Antibody edits at the surface of a Pseudomonas DUF1652 protein

The target was a DUF1652 domain-containing protein from Pseudomonas: MTVNTYQAAEEAVKTLEKSFAPLRCVAEVWDYGERIRFRIFDGDDEPLLTVEEIVRKRFSQPAELQAVISTARARLRELGNVLDERSD

The starting antibody Fv, numbered sequentially along each chain, was: VH: EVQLVESGGGLVQPGGSLRLSCAASGFTLSDHYMHWVRQAPGKGLEWVASIHADAGVTSYADSVKGRFTISADTSKNTAYLQMNSLRAEDTAVYYCARDDLDLPPYDALAYWGQGTLVTVSS VL: DIQMTQSPSSLSASVGDRVTITCRASQSIGKYLAWYQQKPGKAPKLLIYSASNLQSGVPSRFSGSRSGTDFTLTISSLQPEDFATYYCQQSYDDPYTFGQGTKVEIK

Folding the sequences together gives this model.
């Protein structure tokens, strides 16, 4: 059993889903805990940004996950969205 | 539009130091991985270092660890490469680069500066 | 470190030829491979990211593919402006290593 594999992925999903307020983010673990994908929606539930695949290197270390979040937030701002201050 | 402008190259003796600058415009530098890539005359590309300033992540090629330091000044929207203990094999054109991919983890380098020449010679 | 082995190191071709350049990773890197074109005295230009995605503004005669740890850049019909040196780079893990390059020359 690879408990550490799933724990890191599940923690990353929780962090991702709260990182893009006020926009709704849905994240999920796949590939036996080795990958995450997430999607961010506007207020009409239309997809704004989809990240298909985040590998373990990027989500298992807090600083790497913050880099993912930082870049995704920058992209959302470039698309014209206003985001709340980042919560942890 | 995204622009990257390197400066600070020149002639330096072995053992000397130089600091390269990469001035960015058209984007917030701290939200992206920024990279230094070098190319010795007539040779291929070699990745040197990267930084994501907001996340506090840096990494270095083994050939430069302990001698080079990558940093950023967010207030000036500028990345730096401090090069110490320079050697003849550090002679190269040094490029600053940024990804263009909206979605991590893709570190493909879509934007490049013009490069700045560093010559390490007696 | 992940080694990227490019082949061939050089090739000669004529306008209109189909050109294939191969890059092999020493370990799995997923799809995290990019292709660049570089002309003398110029900075590299991104052609392909994530193994097969064409960068904006790059002609459709360029394509990329992956089979395991083997990656291929294909130019379906070589044009005069395509004579250049081509590099692959893995972006999976630091150090983000480049292949040694493939020079495409006029026959």
């Amino acid at each position: 059993m690879t408990v550490n594999t799933y724990q890191a992925a599940e923690e990353a999903v929780k962090t991702l889903e709260k990182s893009f307020a006020p926009l709704r983010c849905v994240a999920e673990v796949w590939d036996y805990g080795e990958r995450i994908r997430f999607r961010i929606f506007d207020g009409d539930d239309e997809p704004l940004l989809t990240v298909e695949e985040i590998v373990r290197k990027r989500f298992s270390q807090p600083a790497e996950l913050q880099a993912v979040i930082s870049t995704a937030r920058a992209r959302l701002r470039e698309l014209g969205n206003v985001l709340d201050e980042r919560s942890d | 539009e995204v622009q990257l402008v390197e400066s600070g190259g020149g002639l330096v003796q072995p053992g000397g130091s130089l600091r390269l600058s990469c001035a960015a415009s058209g984007f917030t530098l701290s939200d992206h991985y920024m990279h230094w890539v070098r190319q010795a005359p007539g040779k291929g590309l070699e990745w040197v270092a990267s930084i994501h300033a907001d996340a506090g992540v840096t990494s270095y090629a083994d050939s430069v660890k302990g001698r080079f330091t990558i940093s950023a000044d967010t207030s000036k929207n500028t990345a730096y490469l401090q090069m110490n203990s320079l050697r003849a094999e550090d002679t190269a054109v040094y490029y600053c680069a940024r990804d263009d991919l909206d979605l991590p983890p893709y570190d493909a380098l879509a934007y490049w500066g013009q490069g700045t020449l560093v010559t390490v010679s007696s | 470190d992940i080694q990227m082995t490019q082949s061939p190191s050089s090739l000669s071709a004529s306008v209109g030829d189909r050109v294939t350049i191969t890059c092999r990773a020493s370990q799995s890197i997923g799809k995290y491979l990019a292709w660049y074109q570089q002309k003398p005295g110029k900075a590299p230009k991104l052609l392909i990211y994530s193994a097969s995605n064409l960068q904006s503004g790059v002609p459709s005669r360029f394509s990329g593919s992956r089979s395991g740890t083997d990656f291929t850049l294909t130019i379906s019909s070589l044009q005069p402006e395509d004579f250049a040196t081509y590099y692959c780079q893995q972006s999976y893990d630091d150090p983000y290593t480049f292949g040694q390059g493939t020079k495409v020359e006029i026959k």

All structures and outcomes here were computed rather than measured, and real binding may differ.

The first mutant, light p.Ser52Tyr + p.Tyr96Glu, was predicted to be tolerated. Position 52, in CDR-L2, made no lasting contact with either side chain. In CDR-L3, glutamate gave up Tyr96's hydrogen bond to target Lys57, but heavy Asp107 and the light Ser91 backbone engaged that lysine, perhaps compensating. The starting design remained the reference, the best design so far.

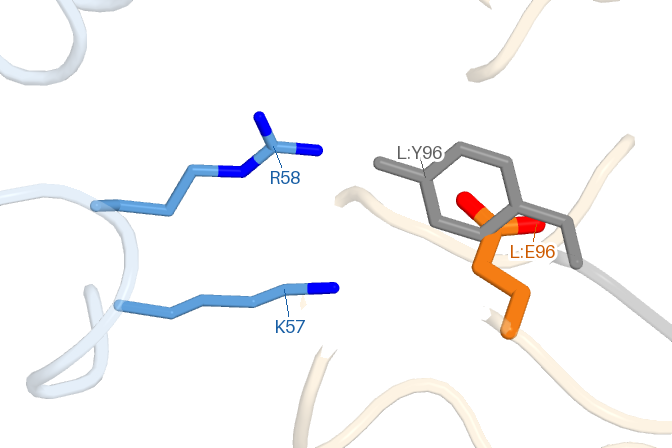
Light p.Tyr96Glu near target Lys57 and Arg58, with the old side chain gray, the new one orange and target residues blue. In every panel, a dashed line is a polar contact in that particular model; the description keeps to bonds found in a majority of the models.

Light p.Asp94Thr left the modelled interaction about as strong and was not kept. This CDR-L3 aspartate had formed a salt bridge with target Lys57, which threonine only grazed. The backbone of light Tyr92 gained a hydrogen bond to the lysine, again suggesting interchangeable partners.

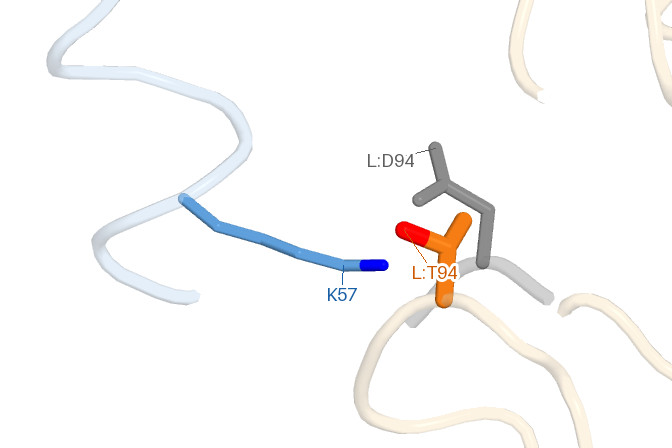
Light p.Asp94Thr beside target Lys57.

Heavy p.Tyr33Phe + p.Val57Ile was expected to enhance affinity and became the reference. In CDR-H1, removing the hydroxyl cost a hydrogen bond to target Glu64, but the ring stayed against Ala67 and also met Arg58. In CDR-H2, the larger isoleucine extended valine's contact with target Ala63 to Glu64. Closer packing along this helix may have helped, though neither edit could be credited separately.

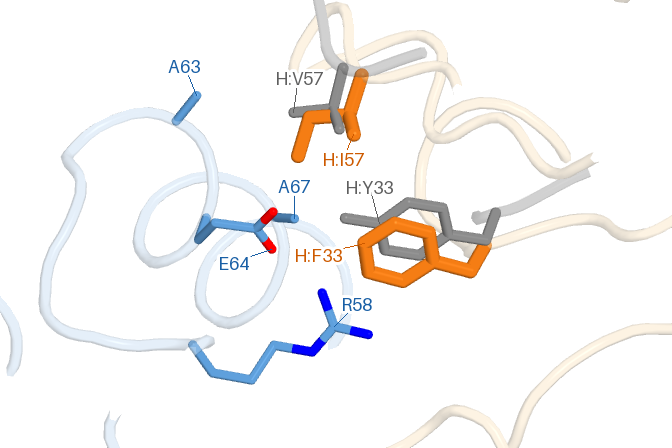
Heavy p.Tyr33Phe + p.Val57Ile with target Arg58, Ala63, Glu64 and Ala67.

With heavy p.Asp31Gln + p.Tyr106Lys, the modelled interaction became much weaker. Asp31 in CDR-H1 had hydrogen-bonded to target Ser70 and Thr71 and paired with Arg77, while Tyr106 in CDR-H3 had rested on target Val51 and Ile54. The mutant could not be placed reliably, so whether the lost acid, the lost ring or the added positive charge mattered most stayed unclear.

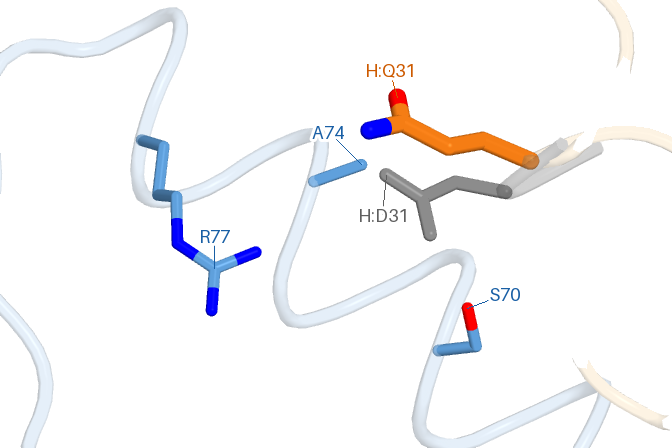
Heavy p.Asp31Gln with target Ser70, Ala74 and Arg77.

Heavy p.Ile57Gly was predicted to be tolerated but was not adopted. Without a side chain, the position left target Glu64 and scarcely reached Ala63. The antibody shifted, losing hydrogen bonds from heavy Asp31 while heavy Ala55 covered Ala63 and heavy Leu103 met target Val51 and Thr71. This repacking apparently offset the losses.

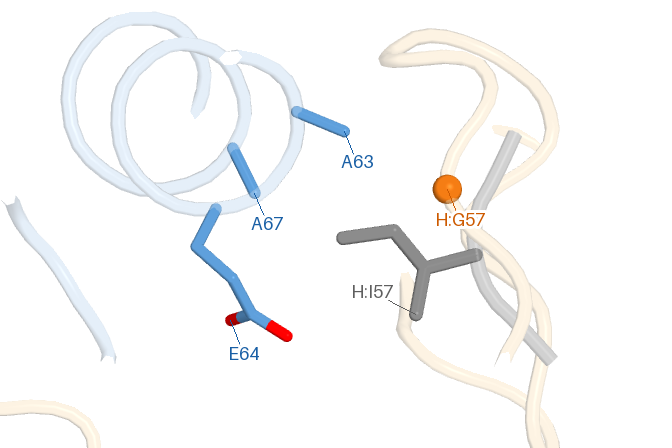
Heavy p.Ile57Gly near target Ala63, Glu64 and Ala67.

Expected affinity hardly moved with heavy p.Asp107Trp, and the reference stood. The CDR-H3 aspartate's salt bridge to target Arg58 gave way to packing against the same residue. Arginine's flat guanidinium group can accommodate aromatic rings as well as acids, which may explain the even exchange.

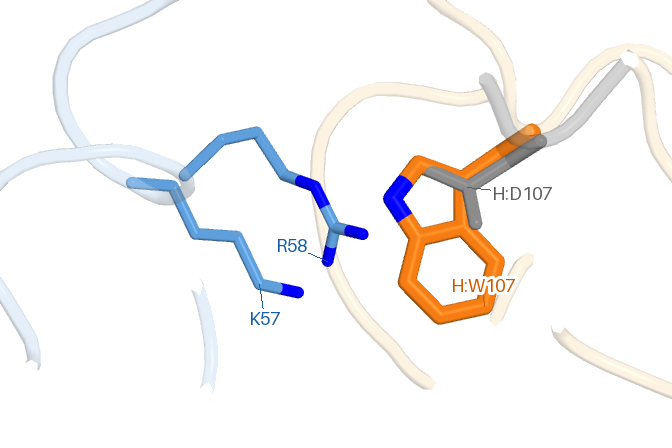
Heavy p.Asp107Trp beside target Lys57 and Arg58.

Light p.Tyr32Ile + p.Asp94Asn was predicted to be severely damaging. Tyr32 in CDR-L1 had hydrogen-bonded to target Arg35 and Glu53 and lain against Glu53 and Val55; isoleucine merely brushed Val55. Asn94 lost an already marginal contact with target Lys57, and light Asp93 lost its salt bridge there. Since threonine had been tolerated at 94, the missing tyrosine was the likelier cause.

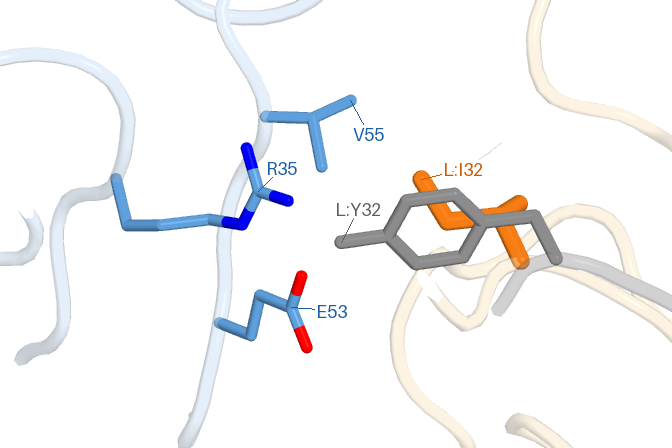
Light p.Tyr32Ile with target Arg35, Glu53 and Val55.

The modelled interaction grew stronger with light p.Tyr92Thr, which became the reference. Both the large ring and the small threonine made only glancing contact with target Lys57 from CDR-L3, and heavy His32 lost its packing on target Thr71. The contacts did not explain the gain.

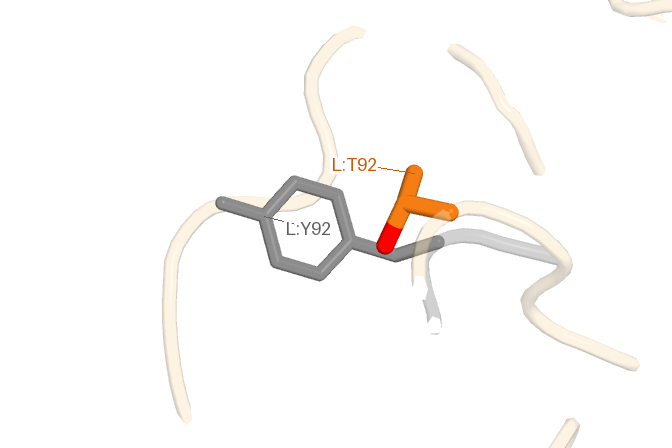
Light p.Tyr92Thr, with no target residue near enough to be drawn.

Heavy p.Asp102Leu was expected to reduce affinity sharply. This CDR-H3 position traded a salt bridge with target Arg75 for packing on Val51, Thr71 and Ala72. The antibody moved, and heavy Asp31 lost its bonds to target Ser70 and Arg77. Leucine found a partly nonpolar site, but seemingly at the expense of the fit elsewhere.

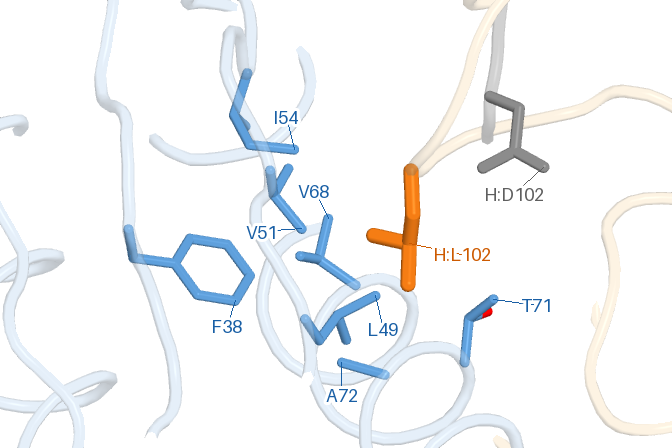
Heavy p.Asp102Leu near target Leu49, Val51, Thr71 and Ala72, with the old binder laid onto the new pose.

Heavy p.Asp54Gln made little difference to predicted affinity and was set aside. Glutamine kept this CDR-H2 position against target Ser70 but lost the hydrogen bond to it and the salt bridge to Arg86. Those polar contacts appeared dispensable, possibly because water competed for them.

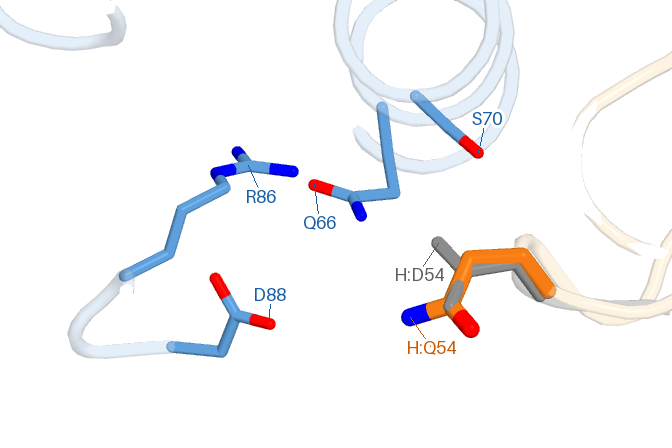
Heavy p.Asp54Gln with target Gln66, Ser70, Arg86 and Asp88.

Heavy p.Asp102Leu + p.Pro104Asp was predicted to be advantageous and became the reference. Leu102 replaced the Arg75 salt bridge with packing between a target strand (Leu49, Val51) and helix (Thr71, Ala72, Arg75). Nearby, heavy Leu101 reached target Val68 and heavy Pro105 met Glu53. Leucine alone had fared badly, so Asp104 made the difference, although neither it nor the proline held a target contact. It may have freed the CDR-H3 backbone or restored the loop's negative charge.

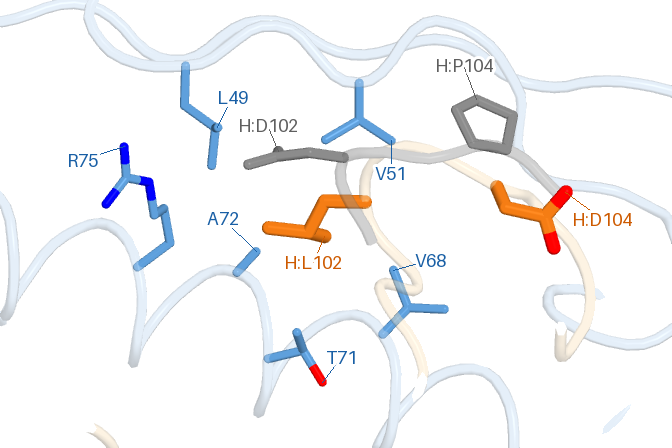
Heavy p.Asp102Leu + p.Pro104Asp near target Leu49, Val51, Thr71 and Arg75, with the old binder laid onto the new pose.

Heavy p.Leu102Asp + light p.Tyr32Ala greatly weakened the modelled interaction. Aspartate recovered the salt bridge to target Arg75 but abandoned leucine's other packing, while alanine lost tyrosine's hydrogen bonds to target Arg35 and Glu53. Either loss could have been responsible, though the result echoed the earlier removal of light Tyr32.

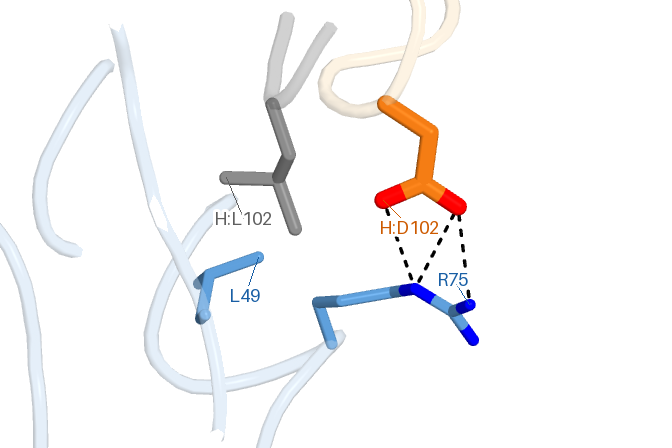
Heavy p.Leu102Asp near target Leu49 and Arg75, with the old binder laid onto the new pose.

A large fall in affinity was expected from heavy p.Ile57Val + p.Asp104Leu. Valine kept target Ala63 but lost Glu64. Leu104, like aspartate, had no stable target contact, yet heavy Leu102 slipped off target Val51. Because even glycine had been tolerated at 57, suspicion fell on 104, where simply lacking proline did not appear sufficient to support Leu102.

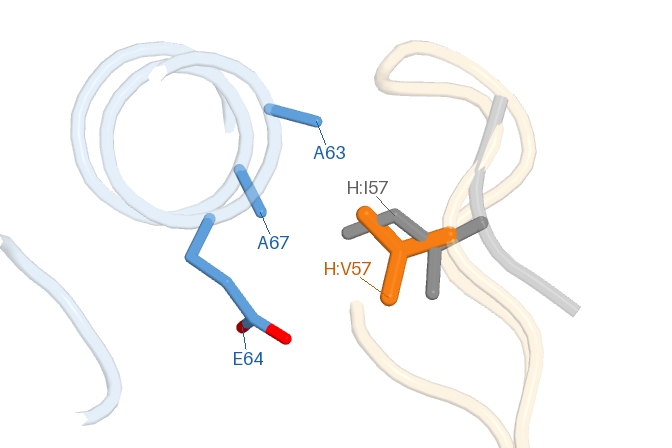
Heavy p.Ile57Val with target Ala63, Glu64 and Ala67.

Heavy p.Asp31Gly + p.Phe33Leu was predicted to do substantial damage. Glycine retained a backbone hydrogen bond to target Thr71 but lost Ser70 and Ala74. Leucine gave up the ring's packing on target Ala67 and only skimmed Arg58. Together the edits probably loosened CDR-H1's hold on the helix, with their separate shares unknown.

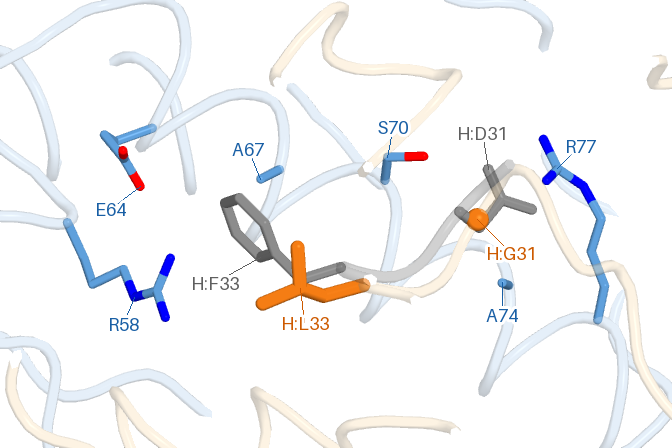
Heavy p.Asp31Gly + p.Phe33Leu near target Arg58, Ala67, Ser70 and Ala74.

Heavy p.Asp31His was expected to reduce affinity. Histidine preserved the hydrogen bond to target Ser70 and the packing on Ala74, but lost the packing on Ser70 and the backbone-to-backbone bond with Thr71. A compact acid seemed to suit this spot near target Arg77 better than a ring did.

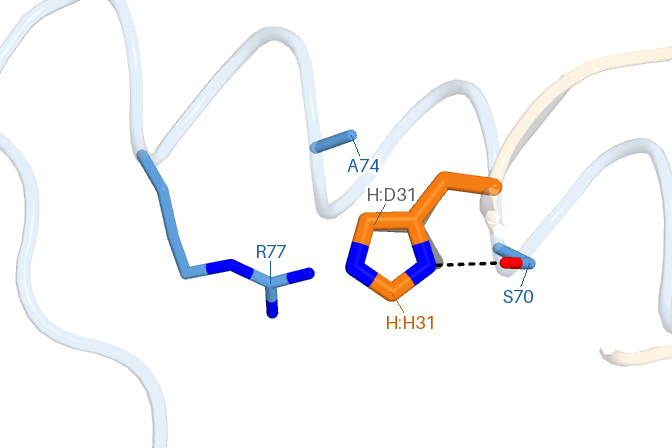
Heavy p.Asp31His with target Ser70, Ala74 and Arg77.

The modelled interaction was far weaker with heavy p.Ala55Phe. In CDR-H2, alanine had fitted against target Gln66 and Ala67. Phenylalanine touched these and Ser70 too, but heavy Asp54 lost its hydrogen bond to Ser70 and heavy Asp31 lost contacts with Ser70 and Thr71. The ring probably crowded its neighbors away from the helix.

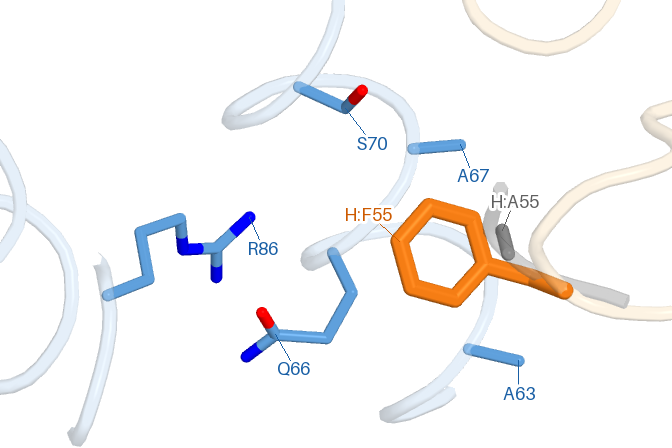
Heavy p.Ala55Phe near target Gln66, Ala67 and Ser70.

Heavy p.Phe33Tyr + light p.Tyr96Phe was predicted to be tolerated, leaving the reference in place. Tyr33 stayed on target Ala67 and regained the hydrogen bond to Glu64, while Phe96 lost the one to target Lys57. The changes may have cancelled, or neither hydroxyl mattered much.

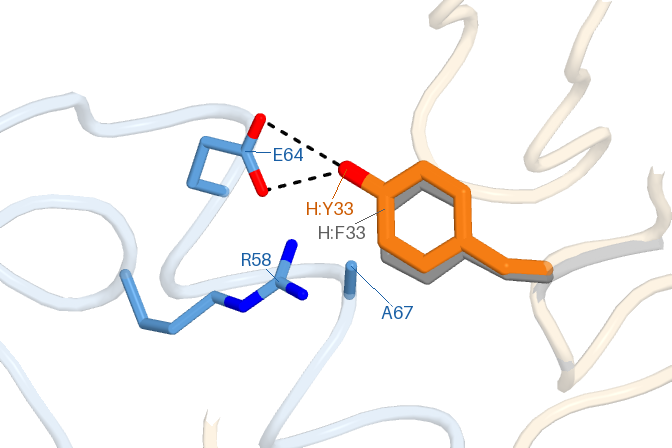
Heavy p.Phe33Tyr with target Arg58, Glu64 and Ala67.

The best design overall carried heavy p.Tyr33Phe + p.Val57Ile + p.Asp102Leu + p.Pro104Asp and light p.Tyr92Thr, and its modelled interaction was much stronger than that of the starting antibody: VH: EVQLVESGGGLVQPGGSLRLSCAASGFTLSDHFMHWVRQAPGKGLEWVASIHADAGITSYADSVKGRFTISADTSKNTAYLQMNSLRAEDTAVYYCARDDLLLDPYDALAYWGQGTLVTVSS VL: DIQMTQSPSSLSASVGDRVTITCRASQSIGKYLAWYQQKPGKAPKLLIYSASNLQSGVPSRFSGSRSGTDFTLTISSLQPEDFATYYCQQSTDDPYTFGQGTKVEIK

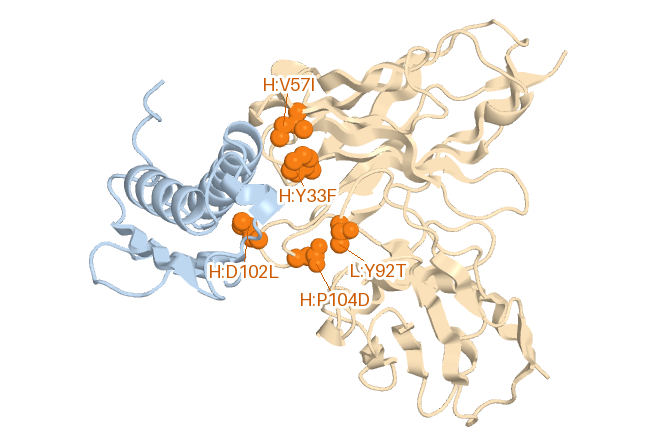
The final complex, with the target pale blue, the binder pale orange and side chains that differ from the start as orange spheres.

Along the target helix from Ala63 to Ala74, the predictions favored a close fit: aspartate at heavy 31 against Ser70 and Thr71, an aromatic ring at heavy 33 over Ala67, and a small residue at heavy 55. Between that helix and the Leu49 and Val51 strand, they favored leucine at heavy 102, but only alongside aspartate at heavy 104. They also favored keeping light Tyr32, whose ring and hydroxyl served target Glu53 and Arg35, and, for unclear reasons, threonine over tyrosine at light 92.

Heavy 54, 57 and 107 and light 94 and 96 were more forgiving, and individual salt bridges to target Lys57, Arg58 and Arg86 appeared replaceable. The predictions argued against bulk at heavy 55, replacing heavy Asp31 or light Tyr32, and introducing heavy Leu102 without regard to the rest of its loop.